# Side-chain swaps in a minibinder against a DUF6966 protein

The target is a DUF6966 domain-containing protein from Enterobacterales.

Target sequence: MKTKIQKLLFSIQLLLLENEQQEWAKRFELFSKQLDVDYKKTLLEIKGIFAGAGSFNDLVLHKKGEMLKSENNELNMLQDKLYDVLKEEILKIKIQ

Starting binder sequence: NSNLTIRGTARDFYELLEGKVRKRARRFYGIENYELSKDDLLVFFKELIVLLKRAGFDTSELEREVREAAAKPVEHLQDLARRVLNN

Here is the predicted structure of the unmutated complex.
């Protein structure tokens, strides 16, 4: 499961870098490394970035004054996958 | 038709952000018909201004209007959003 989550974090990092979101991309790189150090704490931290105004959930990709339709659809798909995997993994760890 | 293109882009951006905000509300609070808060609208305007600046528009008046509306009840930001999206 950890490797699956890290692959998903990498896919998001790459999309963010390609679309001028260097600060978010750096956070996702750090999340991937932190999963090797403190797995449960890091899962909770990653899930937490989906809450609040201006959070990762609210991020919209754009270039040169245009909203990027295809890239935002991909971001939404990756966000949904990540959230669902985090929710399931956190639940499994809590039960165990 | 650059003005129409930018208005269409702002509308698409607002709808995408509104969908993301409602998804967030559903996930954390179980609220299906969440209305955008003042903070949500400030995020919208912050990002819209970035879009307009990158497109080469002078955003000075909009920035002032957002700042003024932000000091008031949320209805003022809602009215400003409607004006930007429809006129």
């Amino acid at each position: 499961m950890k490797t699956k989550i890290q692959k998903l974090l990498f896919s998001i990092q790459l999309l963010l870098l390609e679309n001028e979101q260097q600060e978010w991309a750096k956070r996702f790189e750090l999340f991937s490394k932190q999963l090797d150090v403190d797995y449960k704490k890091t899962l909770l931290e990653i899930k937490g970035i989906f809450a609040g105004a201006g959070s990762f959930n609210d991020l919209v990709l754009h270039k040169k004054g245009e909203m990027l339709k295809s890239e935002n659809n991909e971001l939404n798909m990756l966000q949904d996958k990540l959230y669902d995997v985090l929710k399931e993994e956190i639940l499994k760890i809590k039960i165990q | 038709n650059s003005n129409l293109t930018i208005r269409g882009t702002a509308r698409d951006f607002y709808e995408l952000l509104e969908g993301k905000v409602r998804k967030r509300a559903r996930r954390f609070y179980g609220i299906e018909n969440y209305e955008l808060s003042k903070d949500d609208l400030l995020v919208f305007f912050k990002e819209l201004i970035v879009l307009l600046k990158r497109a080469g528009f002078d955003t000075s008046e909009l920035e002032r209007e957002v700042r003024e509306a932000a000091a008031k009840p949320v209805e003022h930001l809602q009215d400003l959003a409607r004006r930007v999206l429809n006129n």

All structures and outcomes described here come from computational prediction, and none has been checked by experiment.

## Helix 2 and the target loops

The first candidate, V43R, is disfavored by the calculation. Val43, on binder helix 2, rests against Ala53 and Gly54 in a target loop. With arginine there, the binder has no reliable placement on the target, so there are no new contacts to inspect. A long, charged side chain is probably hard to accommodate so close to the loop's backbone. The starting design remains the incumbent, the best design so far and the one on which the next swap is made.

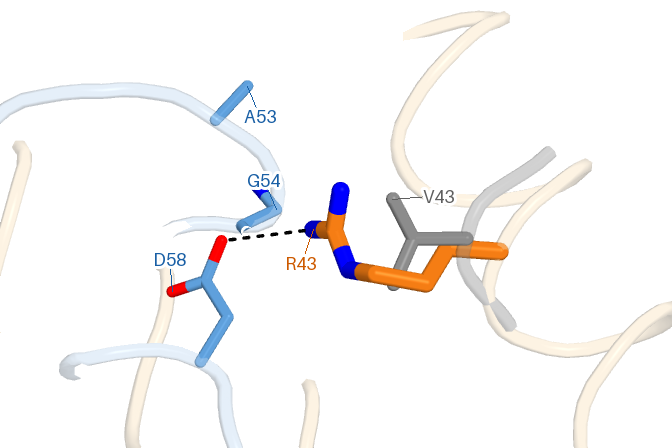
The V43R swap beside target Ala53, Gly54 and Asp58, with the old side chain in gray, the new one in orange and target residues in blue. Each close-up shows one of several predicted models, with close polar atoms joined by dashes; the text goes by what most predictions agree on, which may be fewer bonds.

With R54E, farther along helix 2, the modelled interface improves. The binder's Arg54 forms a salt bridge with target Glu20 and lies against target His62 and Lys64. Glutamate gives up the bridge and still touches Lys64, while forming hydrogen bonds to His62 and the backbone of target Gly65. This loop appears to suit a hydrogen-bond acceptor, and its lysines may also favor a negative neighbor. R54E is carried forward.

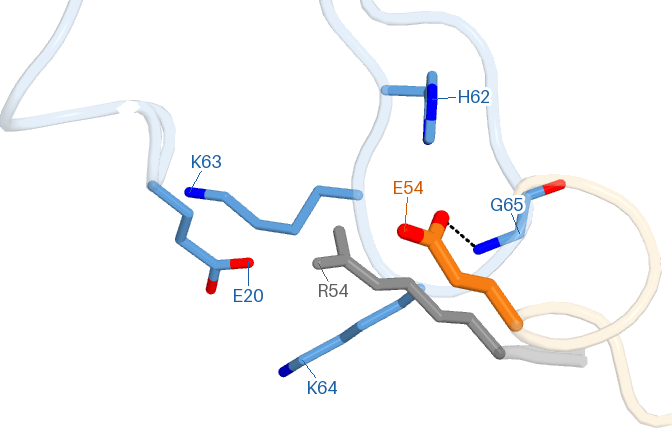
R54E shown with target Glu20 and the loop from His62 to Gly65.

## Helix 1 near target Asp58, Asp80 and Tyr83

R24G makes the modelled interaction much weaker. Arg24, on binder helix 1, lies along target Ala51, Gly52 and Asn57 and pairs its charge with target Asp58. The glycine candidate yields no dependable model of the complex. Glycine has no side chain to make these contacts and also tends to destabilize helices, so either effect could contribute.

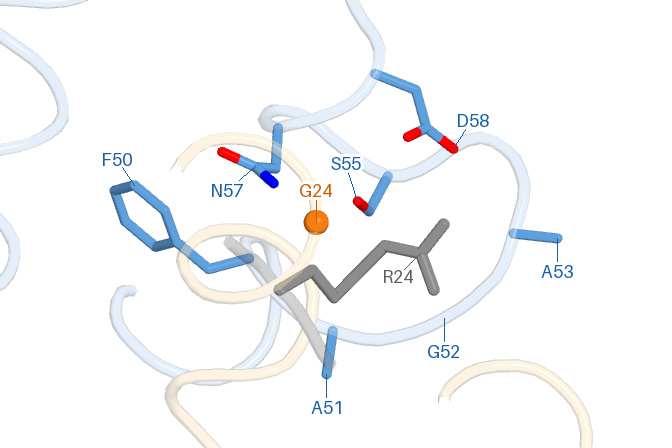
R24G among target residues including Ala51, Gly52, Asn57 and Asp58.

Next door, K23Q is strongly disfavored by the calculation. The binder's Lys23 makes a salt bridge with Asp80 on a target helix, and with glutamine the prediction fails to settle on a bound arrangement. Because glutamine is also polar and comfortable in a helix, the missing positive charge is the likeliest cause.

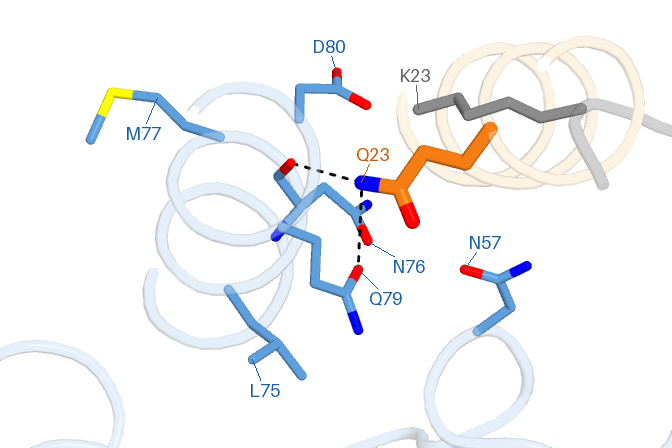
K23Q and nearby target residues, including Asn76, Gln79 and Asp80.

The modelled interface deteriorates sharply with R24K. Lysine preserves the charge that the binder's Arg24 presents to target Asp58, yet this candidate cannot be positioned with confidence. Charge alone seems insufficient here. Arginine reaches farther, and its flat guanidinium group may be better able to meet Asp58 while the side chain lies along target Ala51, Gly52 and Asn57.

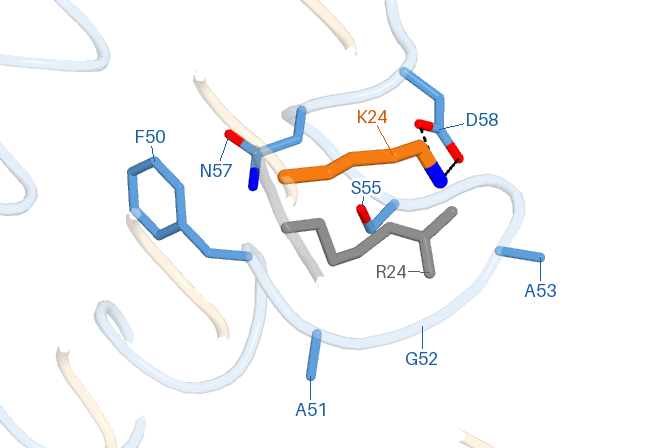
R24K beside target Ala51, Gly52, Asn57 and Asp58.

F28E is expected to help greatly. On binder helix 1, Phe28 sits against target Phe50, Ala51 and Tyr83. Glutamate keeps the Ala51 contact, leaves the aromatic rings and hydrogen-bonds to the backbone of target Gly52. Nearby, the binder's Arg27 gains a hydrogen bond to target Asn57. Aromatic contacts often look valuable, but here the ring may obstruct a better polar arrangement. The incumbent becomes F28E/R54E.

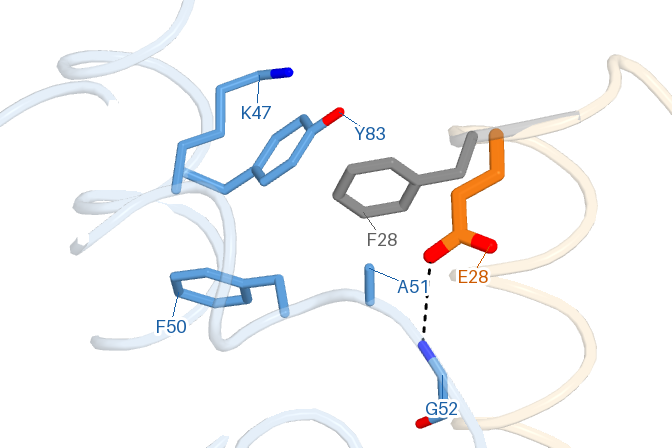
F28E with target Lys47, Phe50, Ala51, Gly52 and Tyr83.

The calculation disfavors R27K. The binder's Arg27 hydrogen-bonds to target Asn57, forms a salt bridge with target Asp80 and leans on target Tyr83. Lysine retains the Asp80 and Tyr83 contacts and adds a bridge to target Asp84, while binder Glu28 picks up another with target Lys47. However, the Asn57 bond disappears, and binder Arg24 no longer nestles against target Gly52. The added salt bridges apparently do not repay these losses, perhaps because exposed charge pairs compete with water.

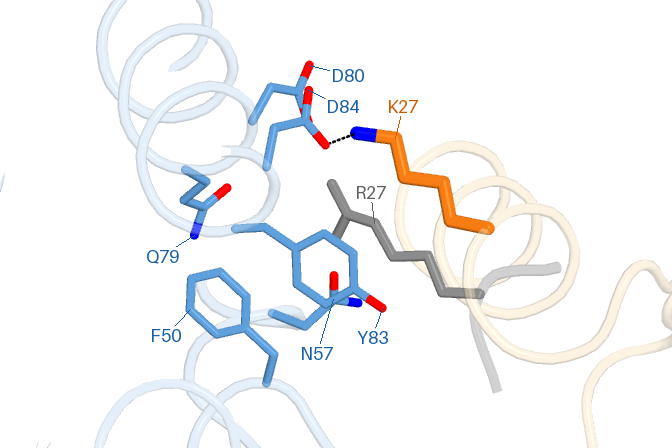
R27K surrounded by target residues including Asn57, Asp80, Tyr83 and Asp84.

## Along the target from Asn57 to Met67

When E54Y is introduced on helix 2, the modelled interaction gets weaker. In the incumbent, Glu54 touches target Lys63 and Lys64 and hydrogen-bonds to target His62 and the backbone at Lys64 and Gly65. Tyrosine merely rests against Lys64. Elsewhere, binder Lys20 gains packing against target Leu59, and binder Leu16 loses target Met67. As with the comparison to arginine, the result suggests that a compact carboxylate best matches this loop's hydrogen-bond donors.

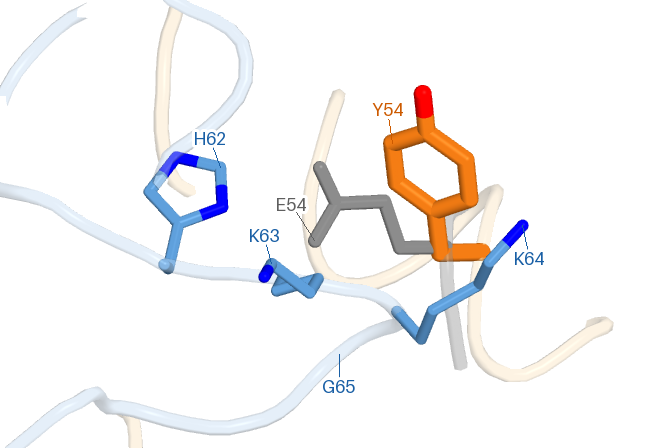
E54Y next to target His62, Lys63, Lys64 and Gly65.

R24K, now made on the F28E/R54E incumbent, is expected to hurt, though less severely than before. This time the complex can be modelled. Like arginine, the binder's Lys24 hydrogen-bonds to the backbone of target Gly52, touches target Asn57 and bridges to target Asp58, but it loses the close packing against Gly52. The improved surroundings may cushion the swap, while arginine's shape still seems the better fit.

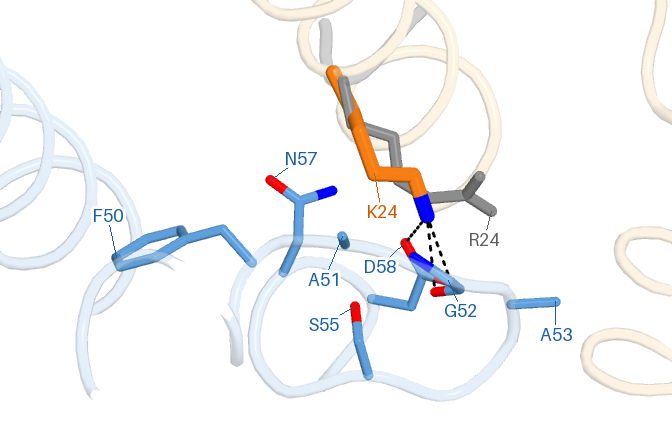
R24K in the F28E/R54E binder, near target Gly52, Asn57 and Asp58.

K20M causes a large deterioration in the modelled interface. From binder helix 1, Lys20 runs past target Asp58 and Val60 and hydrogen-bonds to the target's Leu59 backbone, Asn76 and Gln79. Methionine preserves the packing and the bond from its own backbone to target Asn57, but the side-chain hydrogen bonds vanish. Binder Leu16 also parts from target Met67. Since methionine resembles lysine without its charged tip, that ammonium group is probably what this polar site requires.

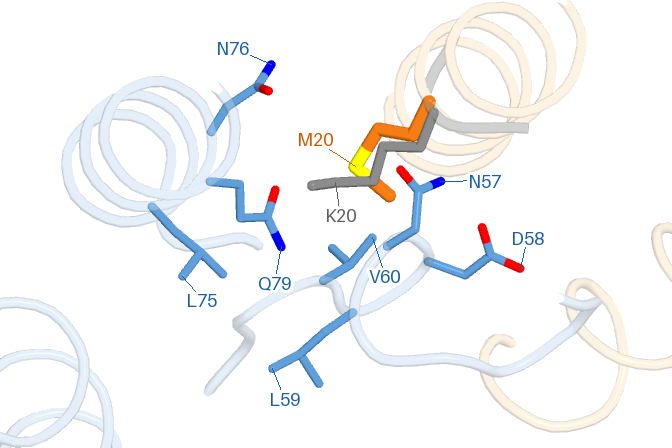
K20M with target Asn57 through Val60, Leu75, Asn76 and Gln79.

The modelled interaction gets much stronger with L51I. Leu51, on binder helix 2, contacts target His62 and Gly65, and isoleucine extends this patch to target Met67. Binder Leu4 also settles against target Gly65 and Glu66, and binder Lys20 against target Leu59. In exchange, binder Leu16 and Val50 lose touch with target Asn72 and His62, respectively. Moving the side chain's branch closer to the backbone may let the whole loop seat more snugly. F28E/L51I/R54E is the new incumbent.

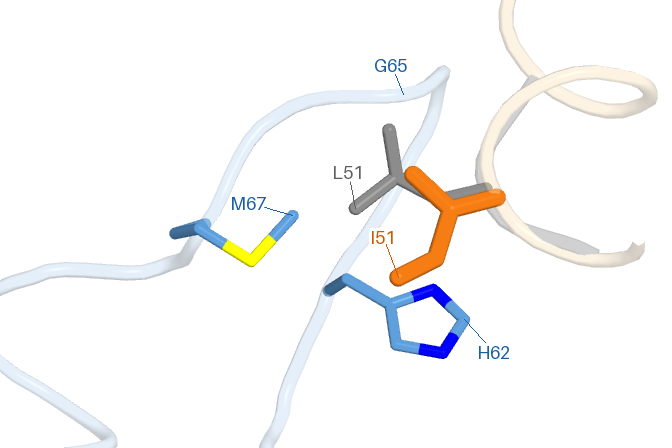
L51I facing target His62, Gly65 and Met67.

V43S leaves the modelled interface essentially unchanged. Valine lies against target Ala53 and Gly54, whereas serine touches Ala53 and hydrogen-bonds to the Gly54 backbone. Binder Arg24 meanwhile loses its contact with target Ala51. Taken with V43R, this suggests that small size matters more than polarity at this position. The incumbent keeps Val43.

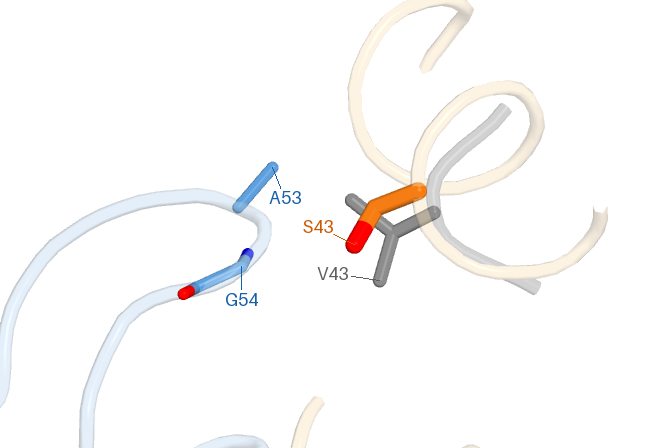
V43S alongside target Ala53 and Gly54.

R24T is heavily disfavored by the calculation. Threonine hydrogen-bonds to target Asn57 but gives up arginine's salt bridge to target Asp58 and its packing along Ala51, Gly52 and Asn57. Binder Lys20 also loses packing against target Asp58 and Leu59, as does binder Leu4 against target Gly65. New contacts from binder Leu16 to target Asn72 and from binder Glu28 to target Lys47 do not compensate. Glycine, lysine and threonine all fall short, which implies that this site needs arginine's reach, charge and shape together.

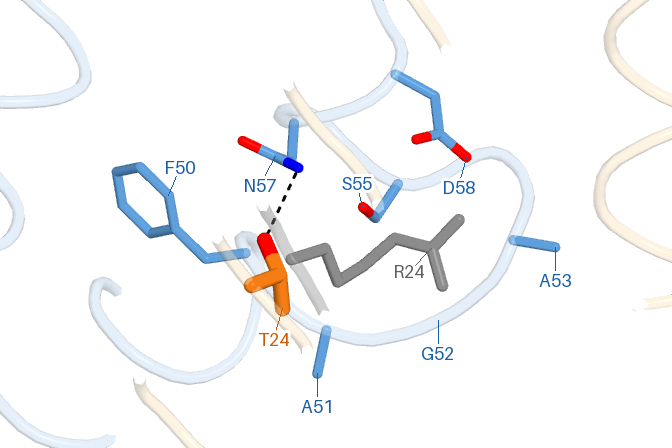
R24T amid target residues including Ala51, Gly52, Asn57 and Asp58.

On helix 2, E47T is expected to hurt considerably. In the incumbent, Glu47 lies against target His62 and hydrogen-bonds to it, while the shorter threonine only grazes it. Binder Leu4 loses target Gly65 and Glu66, and binder Ile51 loses target Met67, although binder Leu16 and Val50 regain target Asn72 and His62. Much of the rearrangement that accompanies L51I is thus reversed, so Glu47 may help hold the loop in that position.

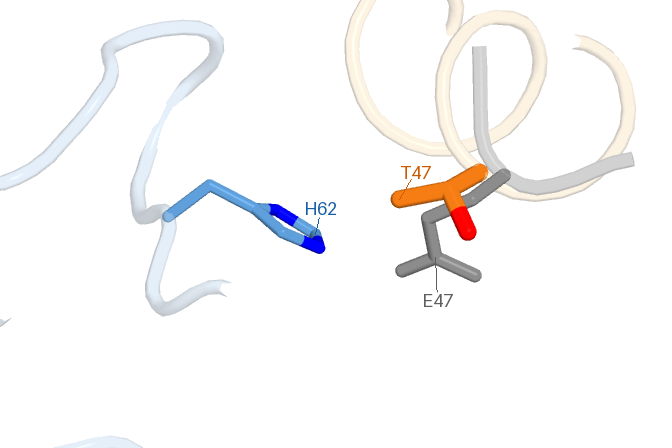
E47T opposite target His62.

## The ends of the binder chain

With N1R, the modelled interaction weakens. Asn1, in the binder's N-terminal loop, touches target Glu66. Arginine could in principle pair with that acid, but it finds no lasting partner, and binder Leu4 comes away from target Gly65 and Glu66. The swap probably unsettles the way this terminal segment lies on the target.

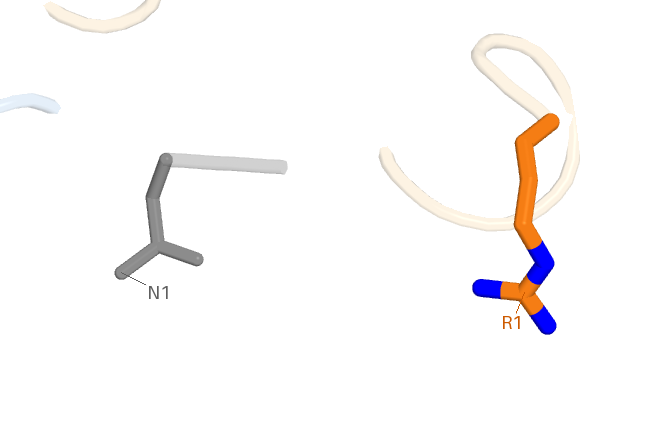
N1R with the old binder laid onto the new pose and no target residue near enough to draw.

The calculation is about neutral toward L4R. The binder's Leu4 rests on target Gly65 and Glu66. Arginine stays against Glu66, forms a salt bridge with it and hydrogen-bonds to the backbone of target Lys64. These polar gains may just balance the lost Gly65 contact and the cost of drawing a charge out of water. The swap is not carried forward.

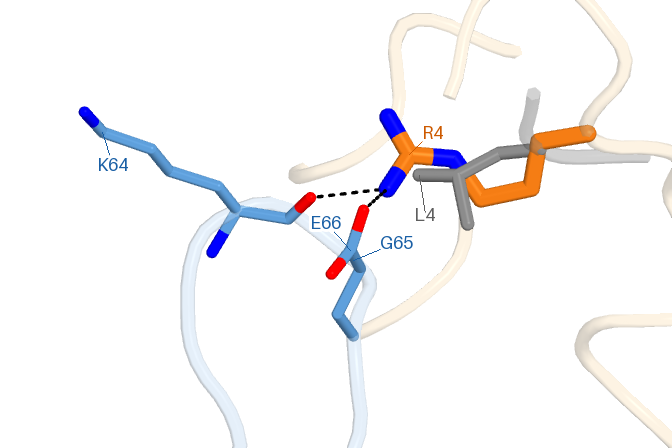
L4R near target Lys64, Gly65 and Glu66.

L85I is expected neither to help nor to hurt. Position 85 lies on binder helix 4, where neither leucine nor isoleucine makes sustained contact with the target. This likely explains why an exchange that matters so much at position 51 has no appreciable effect here. The incumbent stands.

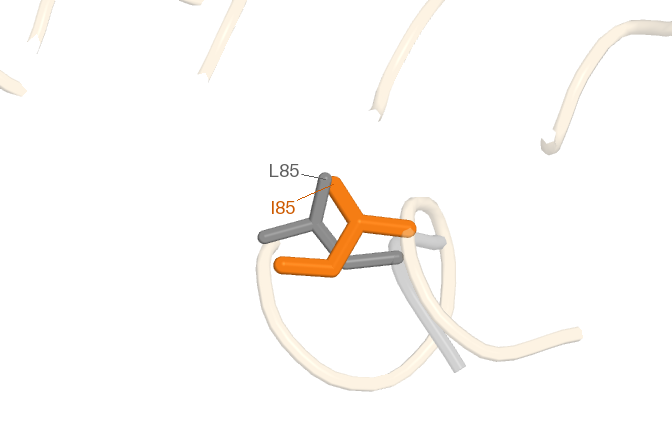
L85I, with no target residue close enough to be shown.

## The interface as a whole

The best design is F28E/L51I/R54E, which the calculation strongly favors over the start.

Final binder sequence: NSNLTIRGTARDFYELLEGKVRKRARREYGIENYELSKDDLLVFFKELIVILKEAGFDTSELEREVREAAAKPVEHLQDLARRVLNN

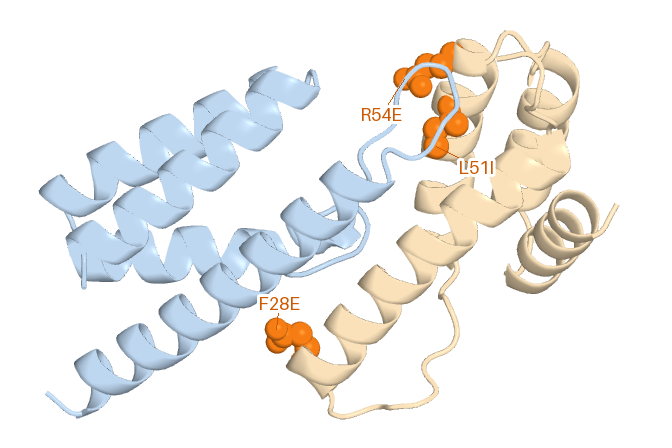
The final complex, with the target in pale blue, the binder in pale orange and the F28E/L51I/R54E side chains as orange spheres.

On binder helix 1, the predictions favor a row of specific basic side chains. Lys20 donates hydrogen bonds to the target's Leu59 backbone, Asn76 and Gln79, and Lys23 pairs with target Asp80. Arg24 engages target Asp58 and the loop around Gly52, while Arg27 links target Asn57, Asp80 and Tyr83. Beside them, glutamate is preferred to phenylalanine at position 28, although it is not among the final model's steady contacts. Binder Phe13 and Leu16 cover target Val60 and Met67, but no swap tests their importance.

On helix 2, the predictions favor glutamates at positions 47 and 54 to hydrogen-bond with the target's His62 loop, isoleucine at 51 to reach target Met67, and a small residue such as valine or serine at 43. In the N-terminal loop, they prefer asparagine to arginine at position 1 and accept leucine or arginine at 4. The changes they argue against are removing the positive charge at 20, 23 or 24, substituting lysine for arginine at 24 or 27, replacing the carboxylates at 47 and 54, and crowding position 43 with a long, charged side chain.